Biochemist: The target is an outer membrane beta-barrel protein from Flavobacterium.

Target sequence: MKKLLSFSFLLIFIFGTAQELSYGPILGANFYDINNNNGSNTMQTDNSNSITFGAYGEYNFTEKIGIKTELLFLKTDFYYLPTKQPFEMNILSIAPNFKYDFGDKYRKGFYMLVGPKLAFATSIKSEGEDVKDSFETIIFGAQLGFGYRVLTFIDLQAKIDYDVTPFFKLNNGNKSKFFAAIISFNVDLAKILSSK

Starting nanobody, numbered sequentially: EVQLVESGGGLVQPGGSLRLSCAASGRTDSIYVVGWFRQAPGQEREFVALIYWSDGSTDYSDSAKGRFTISRDNAKNTVYLQMNSLKPEDTGVYFCAASLDKYPLFDYWGQGTQVTVSS

Structure prediction before any mutation:
């Protein structure tokens, strides 16, 4: 009990010295495709896109420098080219991004985002059947993006999401990796709640 | 760790028959499924038929169903493709492939055997 209270006091103290926090929901679109290192035994997609959603947390250390971490749920559809067998993958992605604001003041002008991404395949199915054992379910990647606060509580963002590790590989050395453009907006709930 | 060698290809007239063989060697006890694929020049590789190693169940492409039969000889570690009522559209290189996964995501491929259906 005393250690839990001490830990809670430490967390309050750390946040009590921080700059303004921003957090809230994200809604967007994921425009993805597949890079293959070999063209014959590959996973393919037909210019697929899907709705993505989640939440973010943002903390600026200075007027220009901060961190924006996004937690997103994504869905991808693809097929195994030789047989046309379809697959559906649901993904939980966490992306802690370094954030740099180009304007003179926080929330003025454009900002950039860059950072690693960790993605977890929460389900992989083919025609309703669980097939996760045939795939790589933990995926590392990187993101680069640009954003702009279009309203006092709404940001618009575009990010490129590039996987470093494959989601699928064969013993013959064939590998399949996702890449995507993510167009999203977020709502700053901290701003909305504090205006009461 | 699995080697596959196809044989039995050749030249045949329309309406004729051919029997292709796929001899498997190496870690054959690890095979879950074997399939046949074909490829005409300038076209994508196309699924033809597959057979599951454990229970002998089969699946066929629409173009193969009713004309082709995939079968297995466990004693020889050999898979056959009996091709009847052959058409010029069946011309191509036929590949045998094996999967070590219960889903047919094929790891190992043979070198192929040429099938030509022509007058």
């Amino acid at each position: 009990m005393k250690k839990l209270l001490s830990f809670s006091f430490l967390l309050i103290f750390i946040f009590g010295t921080a700059q303004e926090l921003s957090y809230g929901p994200i809604l967007g679109a994921n425009f993805y495709d597949i890079n293959n290192n070999n063209g014959s035994n590959t996973m393919q997609t037909d210019n697929s896109n899907s709705i993505t959603f989640g939440a973010y947390g943002e903390y600026n250390f200075t007027e220009k420098i901060g961190i924006k971490t996004e937690l997103l749920f994504l869905k991808t559809d693809f097929y195994y080219l030789p047989t046309k067998q379809p697959f559906e993958m649901n993904i939980l992605s966490i992306a802690p991004n370094f954030k740099y604001d180009f304007g003179d003041k926080y929330r003025k002008g454009f900002y950039m985002l860059v950072g690693p991404k960790l993605a977890f395949a929460t389900s992989i199915k083919s025609e309703g059947e669980d097939v996760k054992d045939s795939f790589e379910t933990i995926i590392f990647g990187a993101q680069l993006g640009f954003g702009y606060r279009v309203l006092t509580f709404i940001d618009l963002q575009a990010k490129i999401d590039y996987d470093v590790t494959p989601f699928f590989k064969l013993n013959n050395g064939n590998k399949s990796k996702f890449f995507a453009a993510i167009i999203s907006f977020n709502v700053d709930l901290a701003k909305i709640l504090s205006s009461k | 760790e699995v080697q596959l060698v196809e044989s039995g290809g050749g030249l045949v007239q329309p309406g004729g028959s051919l029997r292709l063989s796929c001899a498997a060697s190496g870690r054959t006890d690890s095979i879950y499924v074997v399939g046949w694929f074909r490829q005409a020049p300038g076209q994508e590789r196309e699924f033809v038929a597959l057979i599951y190693w454990s229970d002998g169940s089969t699946d066929y492409s629409d173009s193969a169903k009713g004309r082709f039969t995939i079968s297995r000889d466990n004693a020889k570690n050999t898979v056959y493709l009996q091709m009847n009522s052959l058409k010029p559209e069946d011309t191509g290189v036929y590949f045998c492939a094996a999967s070590l996964d219960k889903y047919p995501l094929f790891d190992y491929w043979g070198q192929g055997t040429q099938v030509t259906v022509s007058s």

Structural biologist: All structures and binding outcomes here are computational predictions, not measurements.

Biochemist: What does Y32K/D101K do to the nanobody?

Structural biologist: Y32, in CDR1, has no stable target contact, while D101, in CDR3, hydrogen-bonds to target S134. The pair is computed to be favorable and becomes the parent sequence. K32 also lacks stable contacts, and K101 only grazes target S134, F168, K169 and L170. Elsewhere, binder E44 gains a salt bridge to target K84, binder Y103 engages target Q85, and binder F47 leaves target T83. Those shifts may explain the gain, but neither edit can be credited alone.

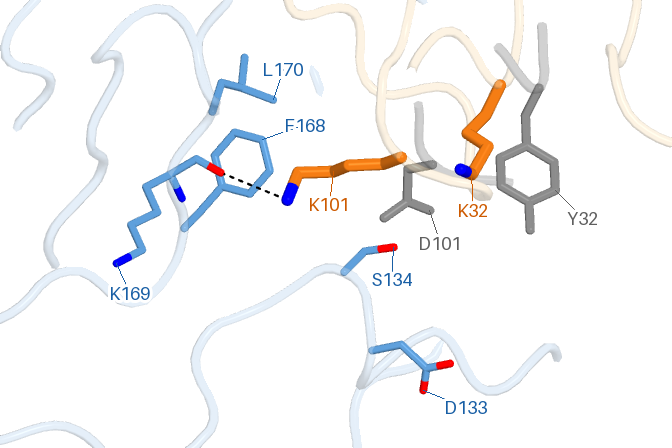
Y32K/D101K near target S134, F168, K169 and L170, with old side chains gray, new ones orange and target residues blue. Each close-up shows one of several predicted models, with close polar atoms joined by dashes; only those that persist from model to model count as bonds in the text.

Biochemist: And L105N/D107H, both in CDR3?

Structural biologist: L105 rests against target Y80, F87 and F168. D107 touches target L170 and hydrogen-bonds with N171 and N172. The calculation strongly disfavors this variant and finds no reliable pose. Losing either the hydrophobic packing or the polar fit could be responsible.

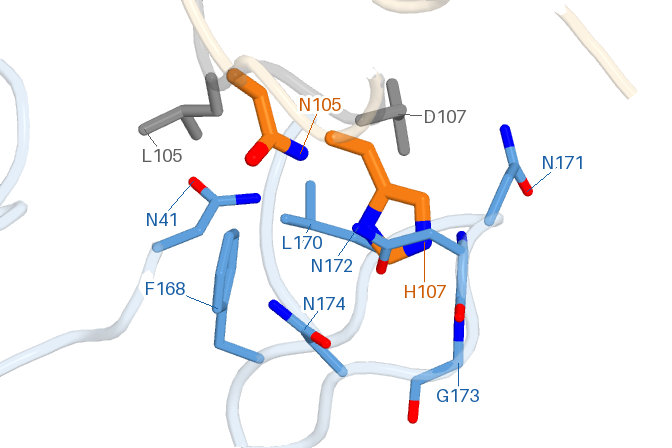
L105N/D107H overlaid on the parent pose, near target F168, L170, N171 and N172.

Biochemist: What about L100P/L105R?

Structural biologist: L100, also in CDR3, leans on target N171, and L105 sits among those aromatic rings. This is computed to be highly unfavorable, with no dependable placement. Proline may distort the loop, and arginine may bring charge into a hydrophobic patch.

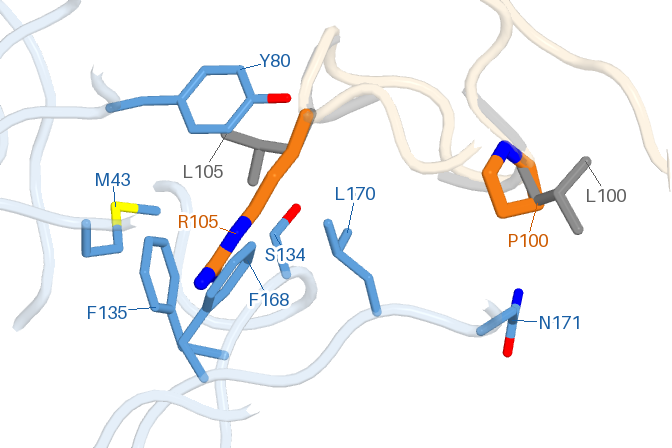
L100P/L105R overlaid on the parent pose, near target Y80, F168 and N171.

Biochemist: How does K101H/Y108L fare?

Structural biologist: K101 grazes the target around S134, and Y108, in CDR3, brushes target N171 and N172. The result is computed to be neutral, so the parent sequence stays. H101 settles against target S134, while L108 makes no lasting contact. Both positions seem to allow some variation here.

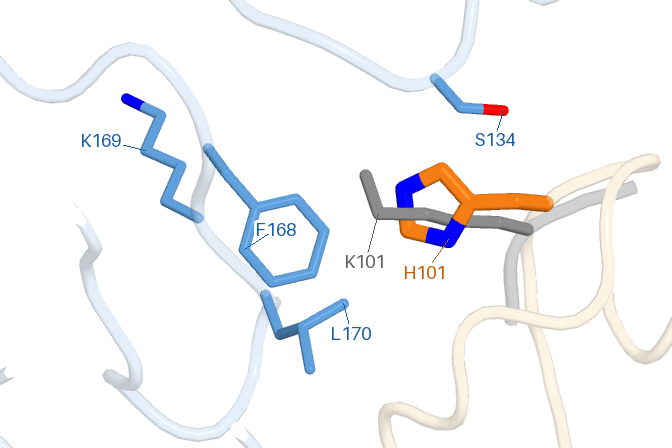
K101H near target S134, F168, K169 and L170.

Biochemist: What happens with K32N?

Structural biologist: K32 has no consistent contact with the target. The edit is favored by the calculation and joins the parent sequence. N32 has none either, although binder K101 gains a hydrogen bond to the backbone of target S134. The effect may be indirect, since local contacts don't explain it.

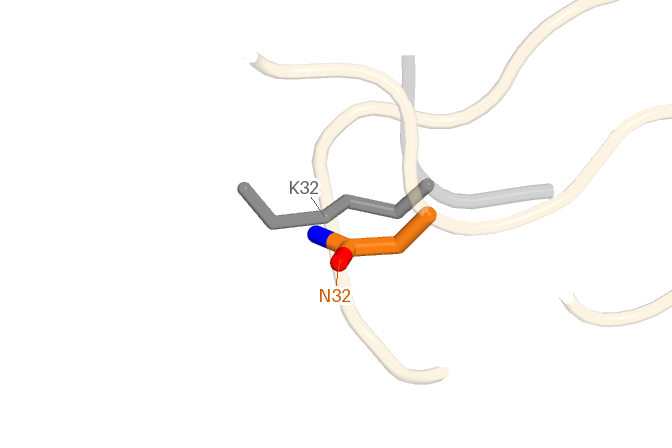
K32N, with no target residue near enough to draw.

Biochemist: And Y108F?

Structural biologist: In this parent sequence, Y108 lies against target N171. Removing its hydroxyl is computed to be very unfavorable, leaving no trustworthy pose. The contacts don't explain this, especially as leucine was tolerated here in an earlier background.

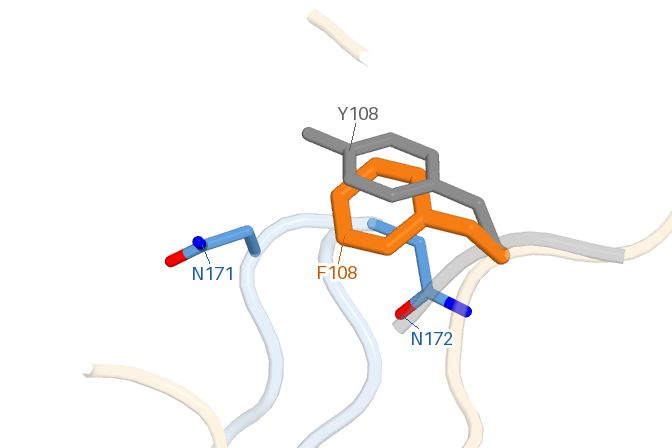
Y108F overlaid on the parent pose, near target N171 and N172.

Biochemist: What does L105F do?

Structural biologist: L105 now nestles among target M43, Y80, F87, F135 and F168. The calculation neither favors nor disfavors the edit, and it isn't kept. F105 retains those neighbors and adds target S134, but hydrogen bonds from binder K101 to target S134 and binder F106 to target N41 disappear. The patch apparently accommodates a ring, with gains and losses perhaps cancelling.

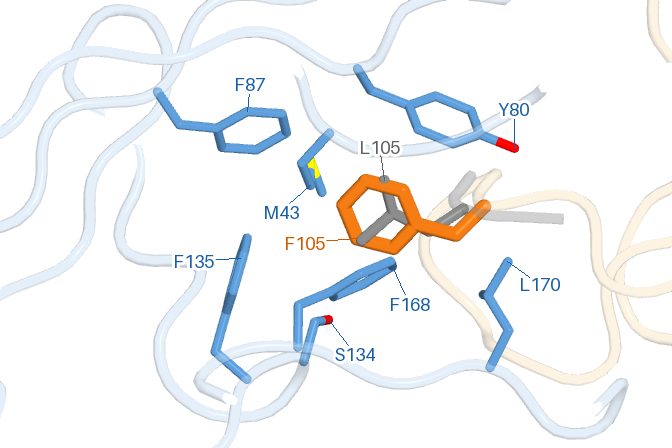
L105F among target M43, Y80, F87, F135 and F168.

Biochemist: What about N32Y/S99I?

Structural biologist: Neither N32 nor S99, in CDR3, touches the target consistently. The pair is heavily disfavored by the calculation, and no reliable pose emerges. Contacts offer no explanation, though added bulk might disturb the loops.

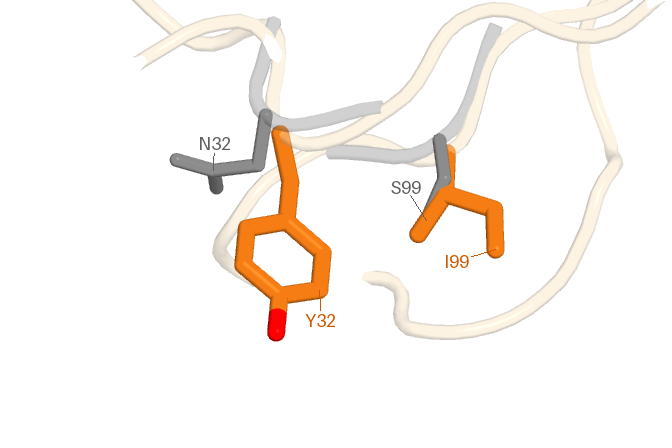
N32Y/S99I overlaid on the parent pose, with no target residue close enough to show.

Biochemist: How does D107I turn out?

Structural biologist: D107 lies against target L170 and N171, bonding to the N171 backbone and, through its own backbone, to N172. Isoleucine is computed to be strongly unfavorable, with no convincing pose. Its side chain cannot accept hydrogen bonds, which probably matters here.

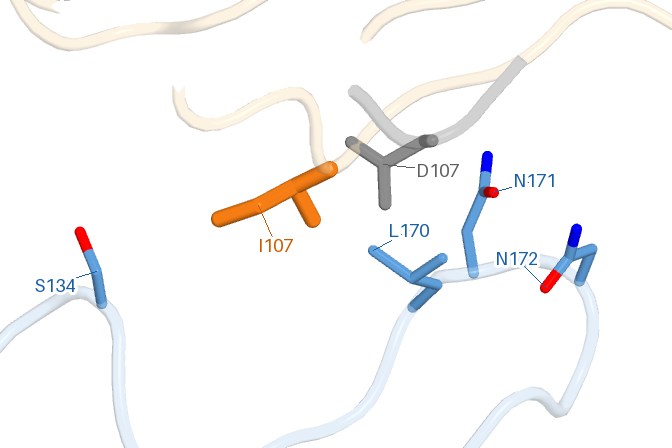
D107I near target L170, N171 and N172.

Biochemist: And D107L?

Structural biologist: It replaces the same aspartate bonded to target N171 and N172. The calculation sharply disfavors it, again without settling on a pose. Since both hydrophobic shapes fare poorly, the lost carboxylate is a likelier cause than branching.

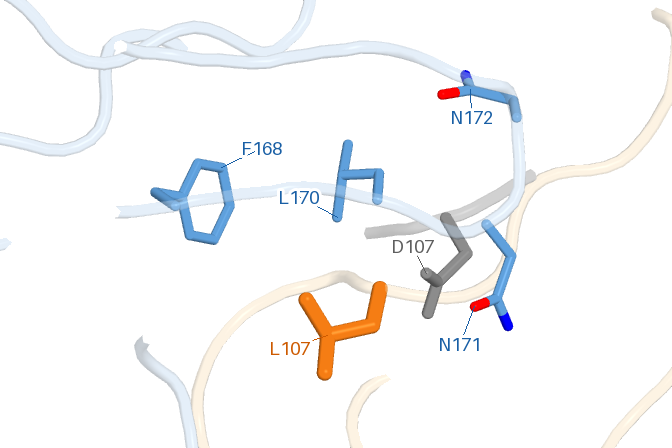
D107L near target F168, L170, N171 and N172.

Biochemist: What comes of L105M/Y108W?

Structural biologist: L105 occupies the target's aromatic patch, and Y108 touches target N171. Together the edits are computed to be markedly unfavorable. M105 stays in the patch but loses target F87, and W108 has no stable contact. The salt bridge to target K84 also goes, as do binder Y103's hydrogen bonds to target Q85 and S126. Either edit might be loosening the wider interface.

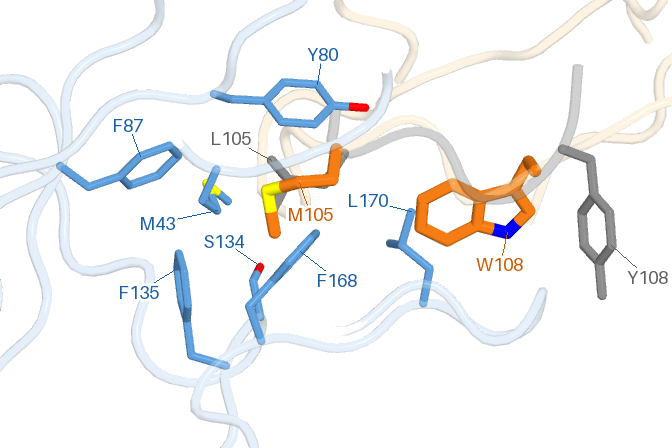
L105M/Y108W near target M43, Y80, F87, F135 and F168.

Biochemist: And K101D/P104Q?

Structural biologist: K101 bonds to the backbone of target S134 and touches L170, while P104, in CDR3, skims target Y80. This variant is strongly disfavored by the calculation and has no dependable pose. The starting design accommodated D101, so losing proline's rigidity is a plausible, unproven cause.

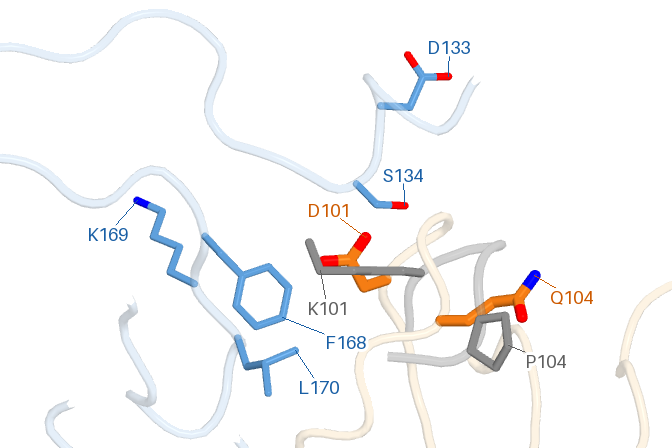
K101D/P104Q overlaid on the parent pose, near target D133, S134, K169 and L170.

Biochemist: What about K101F/Y103F?

Structural biologist: K101 contacts target S134 and L170. Y103, in CDR3, hydrogen-bonds to target Q85 and S126 and rests on Q85, F87 and V131. The pair is computed to make little difference and is set aside. F101 meets target S134, F168 and L170, and F103 preserves the ring's packing, while binder F106 and W109 lose target N41. The hydroxyl at 103 seems dispensable.

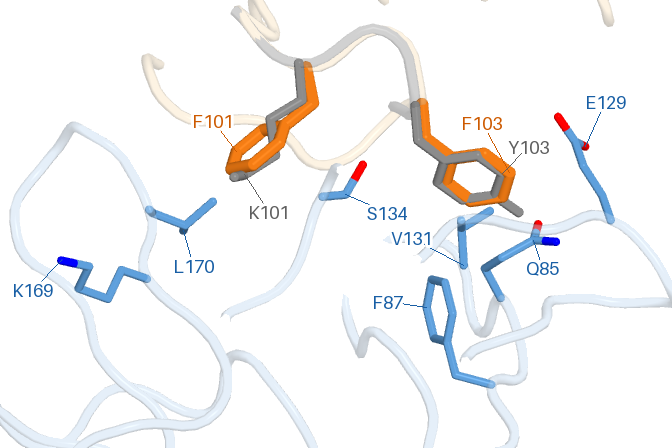
K101F/Y103F near target Q85, F87, V131, S134 and L170.

Biochemist: And Y103F/L105F?

Structural biologist: Y103 bonds to target Q85 and S126, and both residues touch target F87. The calculation shows no real preference, so the parent sequence stands. F103 still covers target Q85, F87 and V131, and F105 fills the aromatic patch. The contacts with target N41 and binder K101's bond to target S134 are lost. Retained packing probably keeps the variant level.

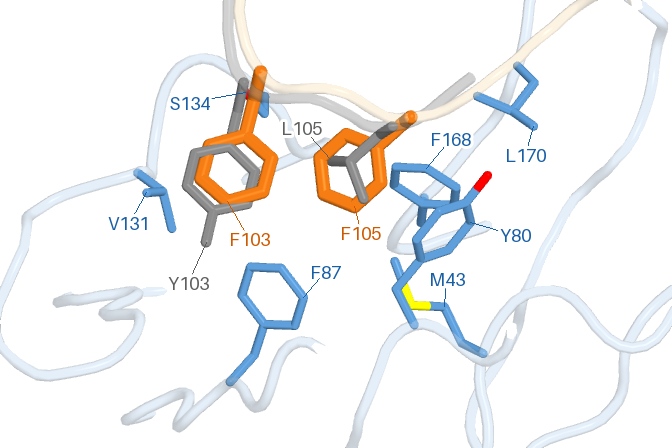
Y103F/L105F near target Y80, F87, V131 and F168.

Biochemist: How does L100N/Y108L do?

Structural biologist: Both original residues lean on target N171. Replacing them is computed to be highly unfavorable, and the pose becomes uncertain. The earlier tolerance of L108 casts suspicion on N100, though that was in a different parent sequence.

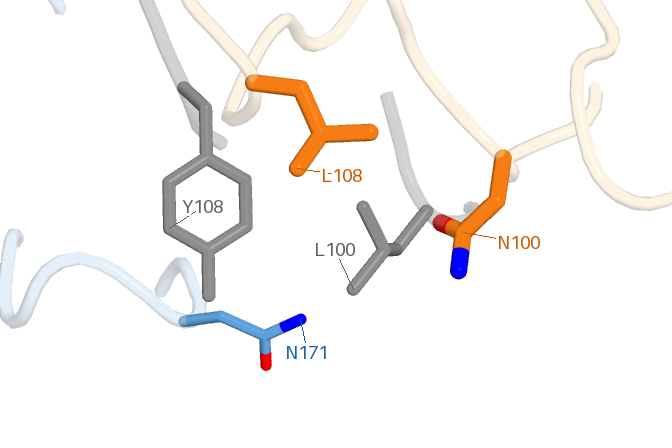
L100N/Y108L overlaid on the parent pose, beside target N171.

Biochemist: What does L105D do?

Structural biologist: L105 is surrounded by target M43, Y80, F87, F135 and F168. Aspartate is heavily disfavored by the calculation. The nanobody adopts a different pose, with D105 hydrogen-bonding to target S134. Burying a carboxylate among hydrophobic side chains is probably too costly.

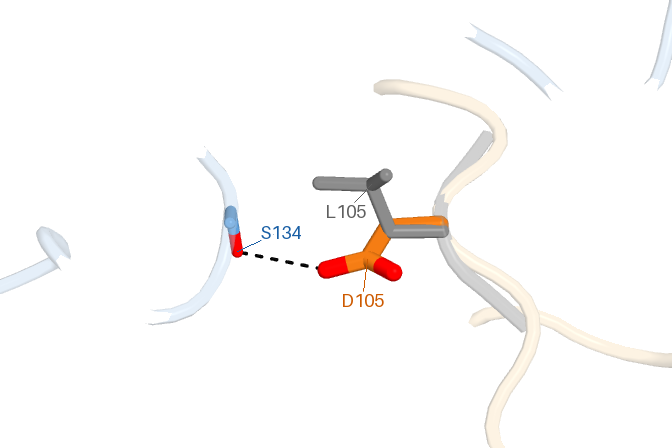
L105D near target S134, with the parent overlaid on the variant's pose.

Biochemist: And Y103N/P104F?

Structural biologist: Y103 spans target Q85, F87, S126 and V131, and P104 lightly touches target Y80. This is computed to be very unfavorable, with no credible placement. Removing the ring at 103 could cost packing, and replacing proline could reshape the loop.

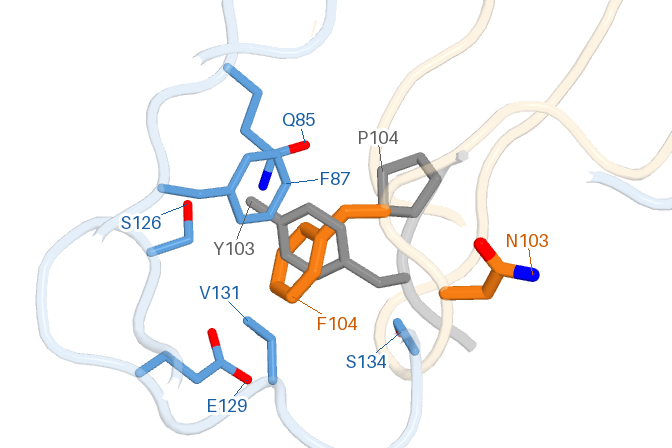
Y103N/P104F overlaid on the parent pose, near target Q85, F87, S126 and V131.

Biochemist: What about K101Q/L105F?

Structural biologist: K101 contacts target S134 and L170, and L105 sits in the aromatic patch. The combination is favored by the calculation and becomes the parent sequence. Q101 only brushes target S134, K169, L170 and N171, while F105 keeps leucine's neighbors and adds target S134. Binder F106 and W109 lose target N41. L105F alone was neutral, so glutamine appears to help alongside it, though its light contacts don't show why.

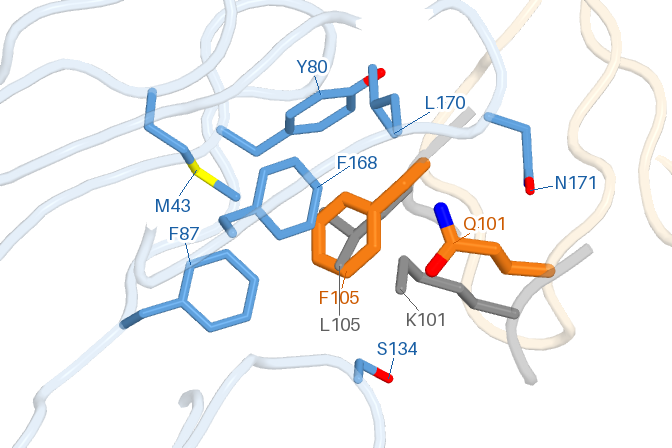
K101Q/L105F near target Y80, F87, S134, F168 and L170.

Biochemist: Which design is best overall?

Structural biologist: That one, carrying Y32N/D101Q/L105F relative to the start. It is computed to be far more favorable than the starting nanobody, with a confidently predicted interface.

Its sequence: EVQLVESGGGLVQPGGSLRLSCAASGRTDSINVVGWFRQAPGQEREFVALIYWSDGSTDYSDSAKGRFTISRDNAKNTVYLQMNSLKPEDTGVYFCAASLQKYPFFDYWGQGTQVTVSS

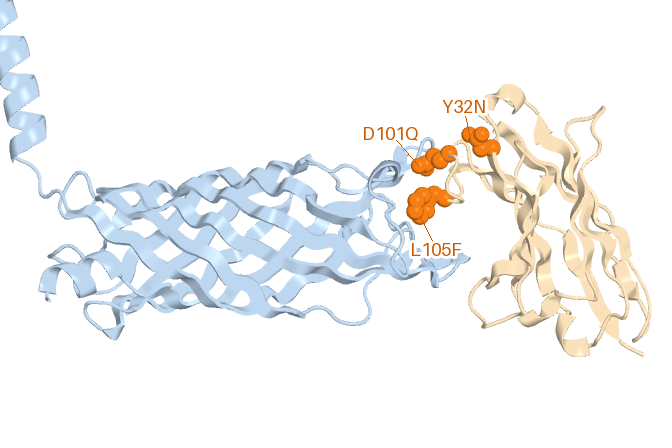
The final complex, with the target pale blue, the binder pale orange and changed side chains as orange spheres.

Biochemist: So what does this target want from a binder?

Structural biologist: The predictions favor an interface carried mainly by CDR3. Binder 105 wants leucine or phenylalanine against target M43, Y80, F87, F135 and F168. Binder 103 suits an aromatic ring over target Q85, F87 and V131, and 107 favors aspartate, bonding with target N171 and N172. Binder L100 rests on target N171, and the F106 backbone bonds to target Y80. From the framework, F37 and W109 cover target P82, and E44 pairs with target K84.

Binder 101 is more permissive, with glutamine in the best design, and asparagine is favored over lysine at 32. The predictions argue against polar or charged residues at 105 and hydrophobic ones at 107. They also suggest keeping Y108 and, from paired edits only, S99, L100 and P104.